Target, a pterin-binding domain-containing protein from Halogranum: MVDSDVQTLLSELAAQLDATASRPMRPEVTHWVAEADAIAGDVADADLPNDVVAERVGHVRDLLSNVDETGDEEADDHVAAAETLADEVLARLDDE

Starting design, an 84-residue minibinder: SEEEVRELIEEIEELVEELEERGVIEPELAENVKTFIELSKDEIIESMRKGPKDPEARRRLEFIIRKLEYYYKVLMEIREEANQ

Here is the predicted structure of the unmutated complex.
């Protein structure tokens, strides 16, 4: 299962995506963000093997790649931060 | 609950209609709220069908509810300002 540093990153990833719920995003991108948030939150709350976490976070990154711009500058920042956090998780899991 | 979500959606729809009739809501905002509700109805139904055993479905529903609550707050603020 993932160590506590990765668990912290997962919690931060979910928090960034969750923050977009209170932002004025375009409705056509909202479902990508909502799905990514659901996966990130599920992974952050569960005690999953590293390879399952890596697969799930990879899906988060893929979903977010469909979000070009949200129409709201702060939501854009949250998505960018989530992408960075997802990359960091994947990098740490790869170092094992 | 499903009943609470349905009630919230109905309140939001009534607010949007009221604010549109009064000419106090930006058309883009009104359209965004209506579009989000339309898209969310199918997702809400699917999340309820999968039930509480599917954590991902539950989390998507929670995101939708928070978004609806956000829209409700924004619409109420517009109405309050217009009533002054």
């Amino acid at each position: 299962m993932v160590d506590s540093d990765v668990q912290t990153l997962l919690s931060e990833l979910a928090a960034q995506l969750d923050a977009t719920a209170s932002r004025p995003m375009r409705p056509e991108v909202t479902h990508w963000v909502a799905e990514a948030d659901a996966i990130a939150g599920d992974v952050a709350d569960a005690d999953l093997p590293n390879d399952v976490v890596a697969e799930r976070v990879g899906h988060v990154r893929d979903l977010l790649s469909n979000v070009d711009e949200t129409g709201d500058e702060e939501a854009d920042d949250h998505v960018a931060a989530a992408e960075t956090l997802a990359d960091e998780v994947l990098a740490r899991l790869d170092d094992e | 609950s499903e009943e609470e979500v349905r009630e919230l959606i109905e309140e939001i729809e009534e607010l949007v209609e009221e604010l549109e009739e009064r000419g106090v809501i930006e058309p883009e905002l009104a359209e965004n709220v209506k579009t989000f509700i339309e898209l969310s109805k199918d997702e809400i139904i699917e999340s309820m069908r999968k039930g509480p055993k599917d954590p991902e479905a539950r989390r998507r529903l929670e995101f939708i509810i928070r978004k609806l609550e956000y829209y409700y707050k924004v619409l109420m603020e517009i109405r309050e300002e217009a009533n002054q």

The site on the target consists of a helical stretch from Leu17 to Ser22, a loop from Arg23 to Met25, and a helical surface from Pro27 to Asp45. Small residues (Ala21, Ala34, Ala38, Gly41) lie beside acidic ones (Asp18, Glu35, Asp37, Asp42, Asp45). The binder lays helix 3 across this surface, while its helix 2 meets target Pro27 and Thr30.

All structures here are computed, and each change in binding is a model's assessment of the interface, not a measurement. Each candidate makes one or more swaps in the binder and is compared with the parent sequence, the best design up to that point.

The first candidate carries p.Arg59Thr. Binder Arg59, on helix 3, lies against target Ala38, Gly41 and Asp42, hydrogen-bonds to the Gly41 backbone and forms a salt bridge with Asp45. Predicted affinity decreases sharply. No reliable bound arrangement emerges, plausibly because a short, neutral threonine can neither span this surface nor pair with its charge.

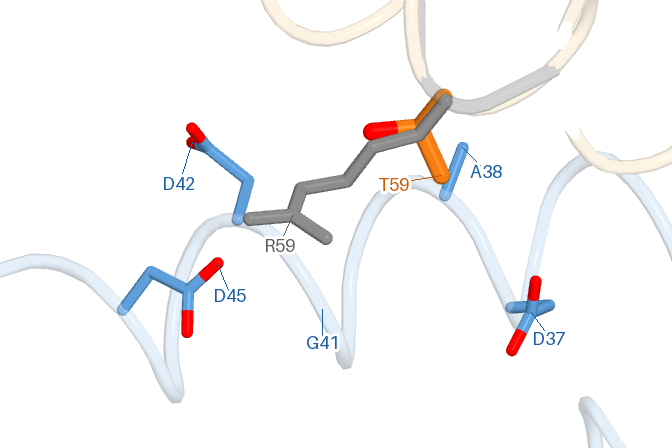
p.Arg59Thr overlaid on the parent's pose, with the old side chain gray, the new one orange, and target residues including Gly41, Asp42 and Asp45 blue. Only one of the repeated predictions is pictured each time, with dashes for its possible hydrogen bonds; the discussion ignores those that don't recur across predictions.

Further along helix 3, p.Lys67Trp replaces a lysine that touches target Ala21 and hydrogen-bonds to the backbone of Ala21 and Arg23. This candidate is a far poorer predicted binder, and the model cannot place it with confidence. A rigid indole probably fits badly where a slender lysine reaches backbone oxygens.

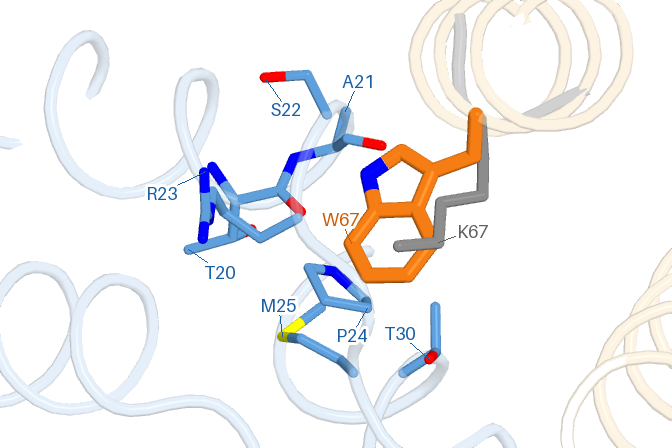
p.Lys67Trp overlaid on the parent's pose, near target Thr20, Ala21 and Arg23.

The swap p.Tyr70Phe takes the hydroxyl off a helix 3 ring that rests on target Ser22, Arg23 and Pro24. It is predicted to boost binding greatly and enters the parent sequence. Phenylalanine keeps the same partners, so the contacts do not readily explain the gain, though the hydroxyl may have been costly to bury. Elsewhere, binder Arg60 leaves target Glu35 to hydrogen-bond with His31, and binder Phe63 reaches target Thr20.

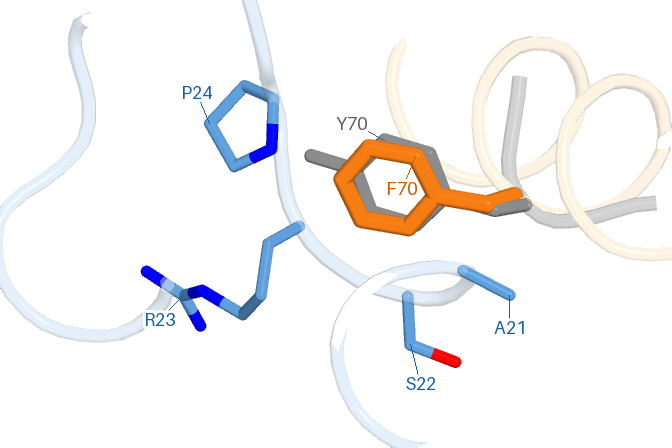
p.Tyr70Phe beside target Ser22, Arg23 and Pro24.

In p.Phe63Met + p.Lys67Trp, the phenylalanine being replaced sits mid-helix 3 among target Thr20, Ala21, Val33, Ala34 and Asp37, and the lysine bonds to the target backbone at Thr20, Ala21 and Arg23. The predicted effect is strongly negative, with no dependable complex. Tryptophan at binder position 67 has a similar effect alone, so little can be concluded about the methionine.

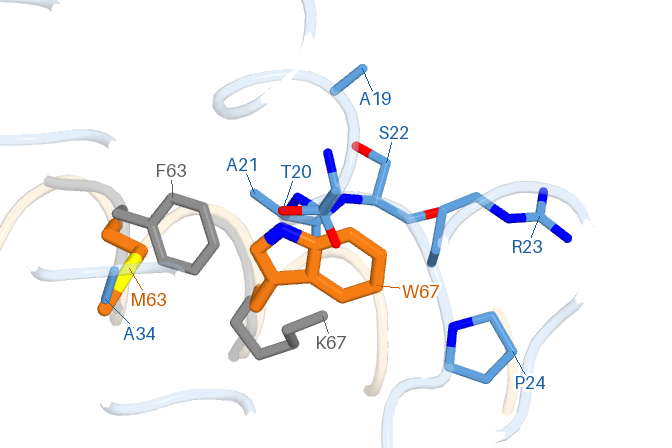
p.Phe63Met + p.Lys67Trp overlaid on the parent's pose, near target Thr20, Ala21, Arg23 and Ala34.

The pair p.Arg59Thr + p.Arg60His changes adjacent arginines, the first salt-bridged to target Asp42 and Asp45, the second hydrogen-bonded to target His31. Together the swaps are expected to hurt badly. The binder's placement becomes uncertain, as with p.Arg59Thr alone, leaving the histidine's own effect unknown.

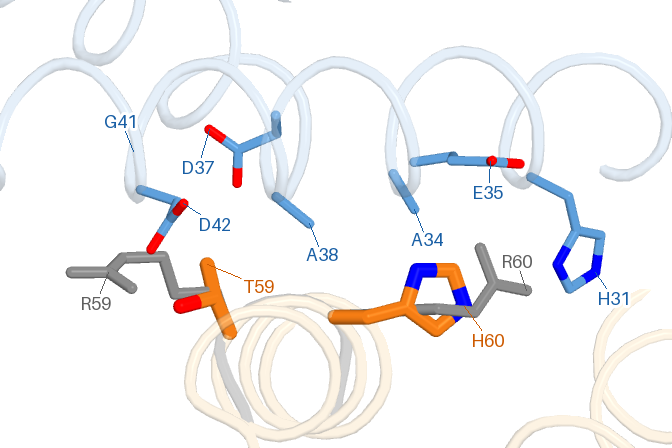
p.Arg59Thr + p.Arg60His with target His31, Glu35, Ala38 and Asp42.

With p.Phe70Leu, a branched aliphatic side chain replaces the ring covering target Ser22, Arg23 and Pro24. Predicted affinity falls steeply. Leucine only grazes those residues, and hydrogen bonds are lost from binder Arg60 to target His31 and from binder Lys67 to target Ala21. The loop seems to need a broad, flat surface as well as hydrophobicity.

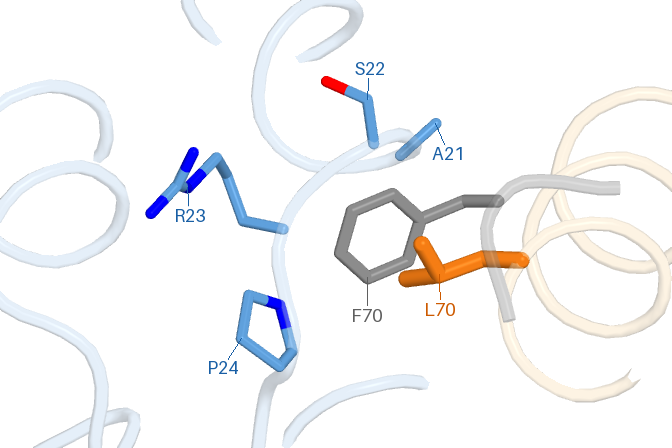
p.Phe70Leu beside target Ser22, Arg23 and Pro24.

On helix 2, p.Asn32Asp + p.Phe36Tyr alters residues that touch target Pro27 and Thr30, respectively. The result is a poorer predicted binder. Both contacts persist, but binder Arg60 and Lys67 lose their bonds to the target backbone at His31 and Thr20. Added negative charge near an acidic target, or the new hydroxyl, could be responsible.

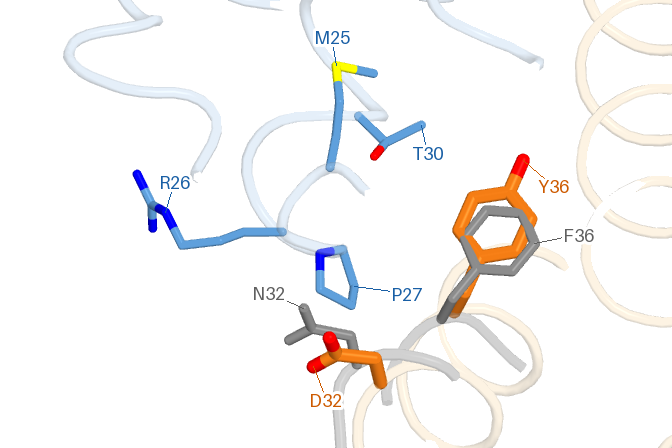
p.Asn32Asp + p.Phe36Tyr with target Pro27 and Thr30.

The candidate p.Phe63Ile changes the ring lodged between target Ala21 and Ala34. It is predicted to diminish binding severely, and no trustworthy pose results. Isoleucine is shorter and branches close to the backbone, so it probably cannot fill the space between the target's helices.

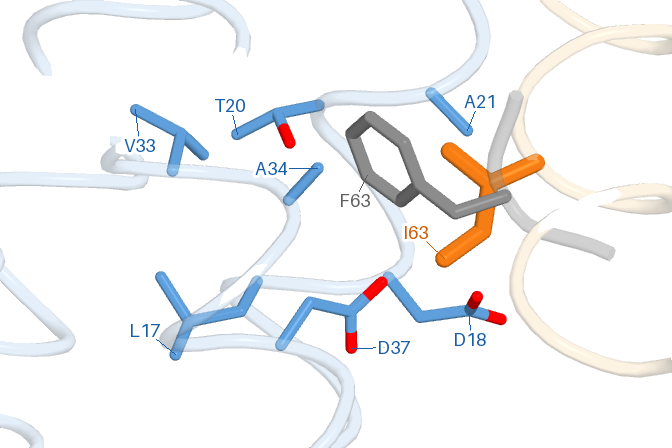
p.Phe63Ile among target Thr20, Ala21, Val33, Ala34 and Asp37.

In p.Arg59Pro, proline takes the place of the arginine paired with target Asp42 and Asp45. The predicted effect is heavily negative. The model finds no convincing complex, likely because proline gives up the salt bridges and may also distort helix 3.

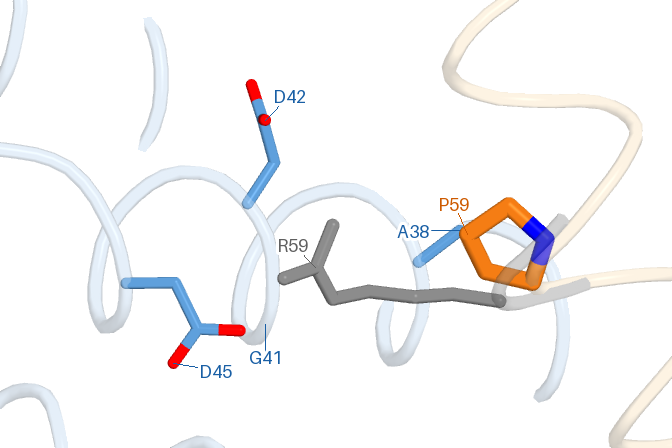
p.Arg59Pro opposite target Ala38, Gly41, Asp42 and Asp45.

The swap p.Phe63Tyr adds a hydroxyl to the ring contacting target Thr20, Ala21, Val33, Ala34 and Asp37. Predicted affinity increases, and this becomes the parent sequence. Tyrosine hydrogen-bonds to target Thr20 and retains the packing, except against Val33. The likely benefit is a polar tip that finds a partner while the ring stays seated.

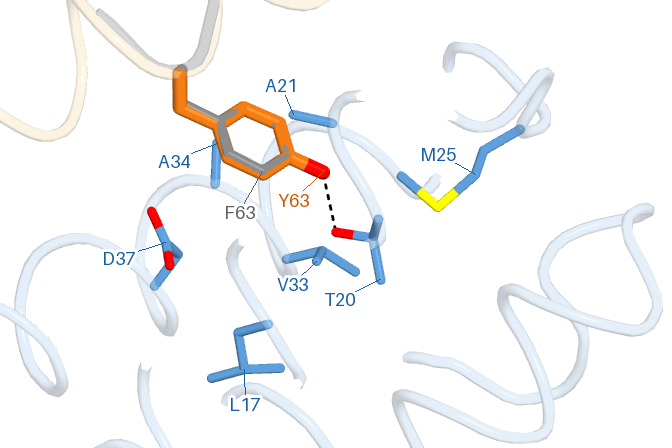
p.Phe63Tyr among target Thr20, Ala21, Ala34 and Asp37.

Next, p.Arg59His + p.Tyr63Trp replaces the arginine bridging to target Asp45 and the tyrosine bonded to target Thr20. Predicted binding is about the same, so the parent sequence stays. Histidine hydrogen-bonds to target Asp45 and the Gly41 backbone, and tryptophan to target Thr20 and the Leu17 backbone, while binder Arg66 loses its salt bridge to target Asp37. Both replacements may be adequate, or a gain from one may hide a loss from the other.

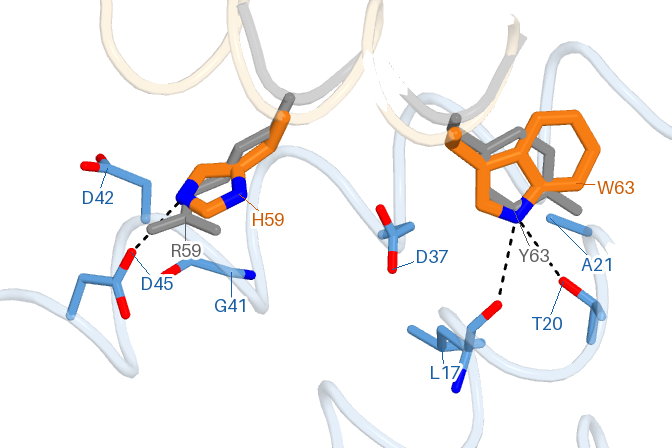
p.Arg59His + p.Tyr63Trp with target Leu17, Thr20, Gly41 and Asp45.

The combination p.Tyr63Phe + p.Lys67Ala changes the residues that hydrogen-bond to target Thr20 and the nearby backbone. It is expected to hurt binding. Those bonds disappear and alanine scarcely reaches target Ala21. The links from binder Arg59 to the target Gly41 backbone and from binder Arg66 to target Asp37 also go. Reverting the tyrosine could account for the decline, so the alanine's share is unclear.

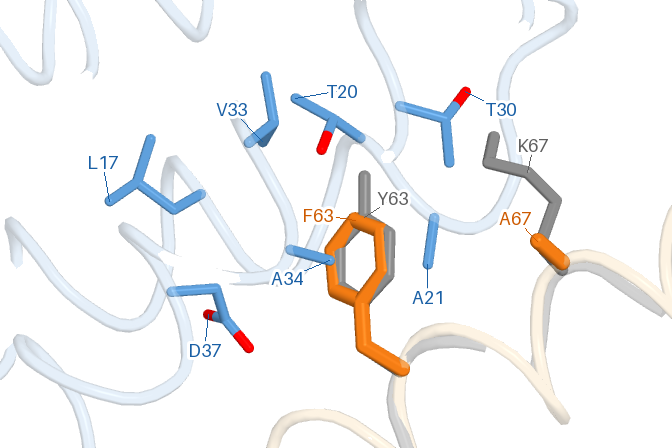
p.Tyr63Phe + p.Lys67Ala with target Thr20, Ala21, Thr30 and Asp37.

Early in helix 3, p.Pro55Ser replaces a proline that just brushes target Asp42. The predicted effect is neutral, and the swap is not kept. Serine hydrogen-bonds to that aspartate, while binder Arg59 loses packing against target Asp45. A bond at the rim may gain little over bonding to water.

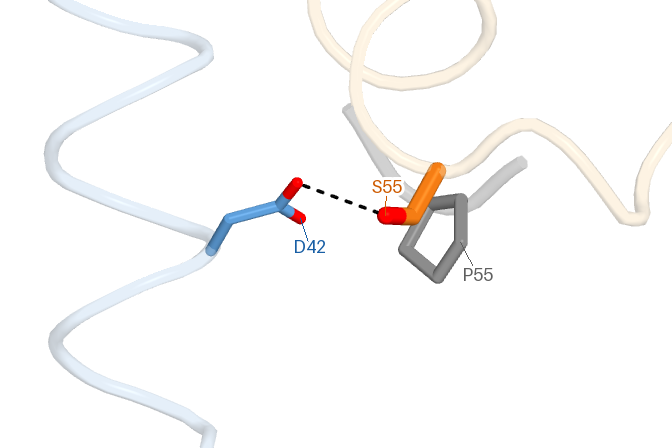
p.Pro55Ser next to target Asp42.

Also on helix 3 is p.Glu56Val + p.Ile64Tyr. The glutamate touches target Ala38 and Ile39 and forms a salt bridge with the target's Arg56, but lies near the like charge of target Asp42. The isoleucine hardly meets target Ala34. This candidate is a better predicted binder, and both swaps join the parent sequence. Valine sits against target Ala38 and Asp42, and tyrosine against Ala34, although binder Arg59 and Lys67 shed some contacts. Relief of repulsion, fuller packing or both may outweigh the lost salt bridge.

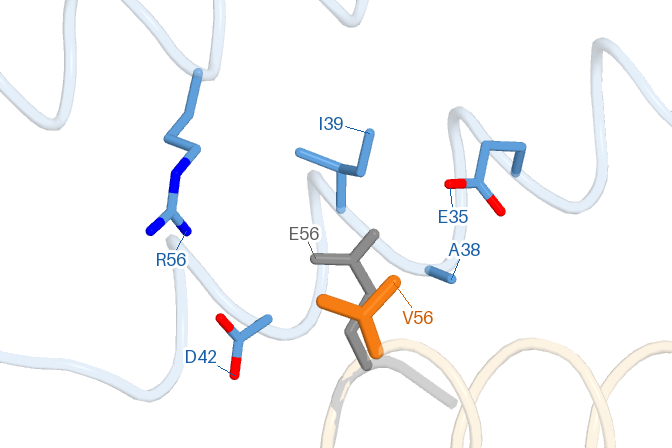
p.Glu56Val with target Ala38, Ile39, Asp42 and Arg56.

The candidate p.Phe36Leu + p.Phe70Val exchanges the rings resting on target Thr30 and on the Ser22 to Pro24 stretch. Predicted affinity decreases. Leucine leaves target Thr30 and only skims Pro27, valine retains Ser22 alone, and binder Tyr64 picks up target Thr30. Reduced coverage is the likely cause, though it cannot be assigned to either swap alone.

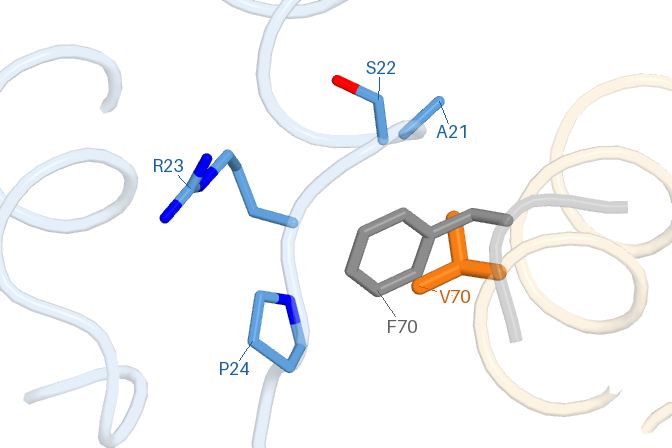
p.Phe70Val beside target Ser22, Arg23 and Pro24.

With p.Val56Ala, the side chain touching target Ala38 and Asp42 becomes a methyl group. The swap is predicted to diminish binding. Alanine reaches only target Ala38, and binder Arg66 loses its salt bridge to target Asp37. Since both side chains are uncharged, valine's extra bulk appears useful in itself.

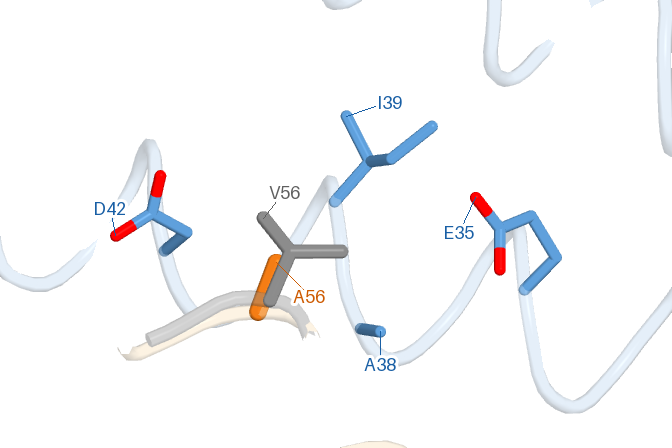
p.Val56Ala opposite target Ala38 and Asp42.

In p.Tyr63Trp + p.Lys67Met, the outgoing tyrosine bonds to target Thr20 and the outgoing lysine to the target backbone at Thr20, Ala21 and Arg23. Predicted affinity is essentially unchanged, and the parent sequence stands. Tryptophan bonds to target Thr20 and the Leu17 backbone and spreads onto Met25, Thr30 and Val33. Methionine touches target Ala21 without hydrogen bonds, and binder Glu43 comes near the like-charged target Glu35. The larger ring may offset these costs.

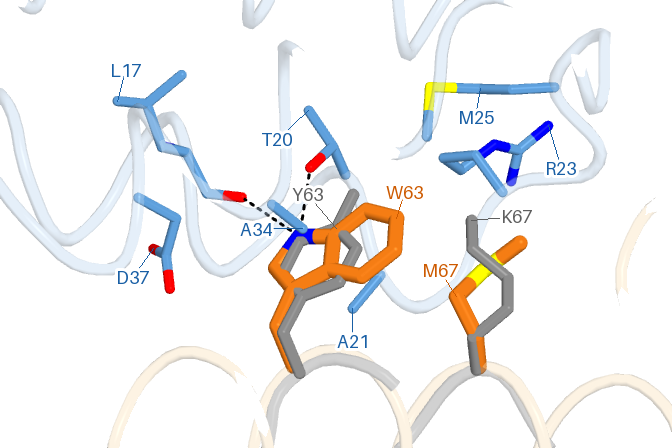
p.Tyr63Trp + p.Lys67Met with target Leu17, Thr20, Ala21, Arg23 and Met25.

The best design overall carries p.Glu56Val + p.Phe63Tyr + p.Ile64Tyr + p.Tyr70Phe. It is a far better predicted binder than the start, with a confidently modelled interface.

Its sequence: SEEEVRELIEEIEELVEELEERGVIEPELAENVKTFIELSKDEIIESMRKGPKDPVARRRLEYYIRKLEFYYKVLMEIREEANQ

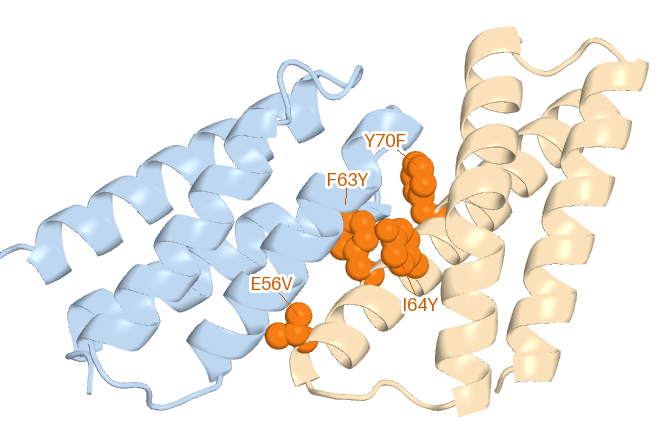
The whole final complex, with the target pale blue, the binder pale orange and side chains that differ from the start as orange spheres.

The predictions favor a binder whose helix 3 sets aromatic rings against the target's small residues and loop, with positive side chains facing its aspartates. At binder position 70, phenylalanine covers target Ser22 to Pro24 and is much preferred to tyrosine or leucine. Position 63 calls for an aromatic ring, preferably one that can hydrogen-bond to target Thr20. Tyrosine does this, as does tryptophan, which is seen only alongside other swaps. Binder Val56 and Tyr64 are favored as a pair over target Ala38 and Ala34.

The favored polar contacts run from binder Arg59 to target Asp45 and from binder Lys67 to the target backbone around Ala21. Histidine at 59 and methionine at 67 are each tolerated in company with binder Trp63. The best design also pairs binder Arg60 with target Glu35 and binder Arg66 with target Asp18 and Asp37, and keeps helix 2 on target Pro27 and Thr30, though no candidate isolates these contributions. The predictions argue against threonine or proline at binder position 59, tryptophan at 67, aliphatic replacements for the rings at 63 and 70, and trimming Val56 to alanine.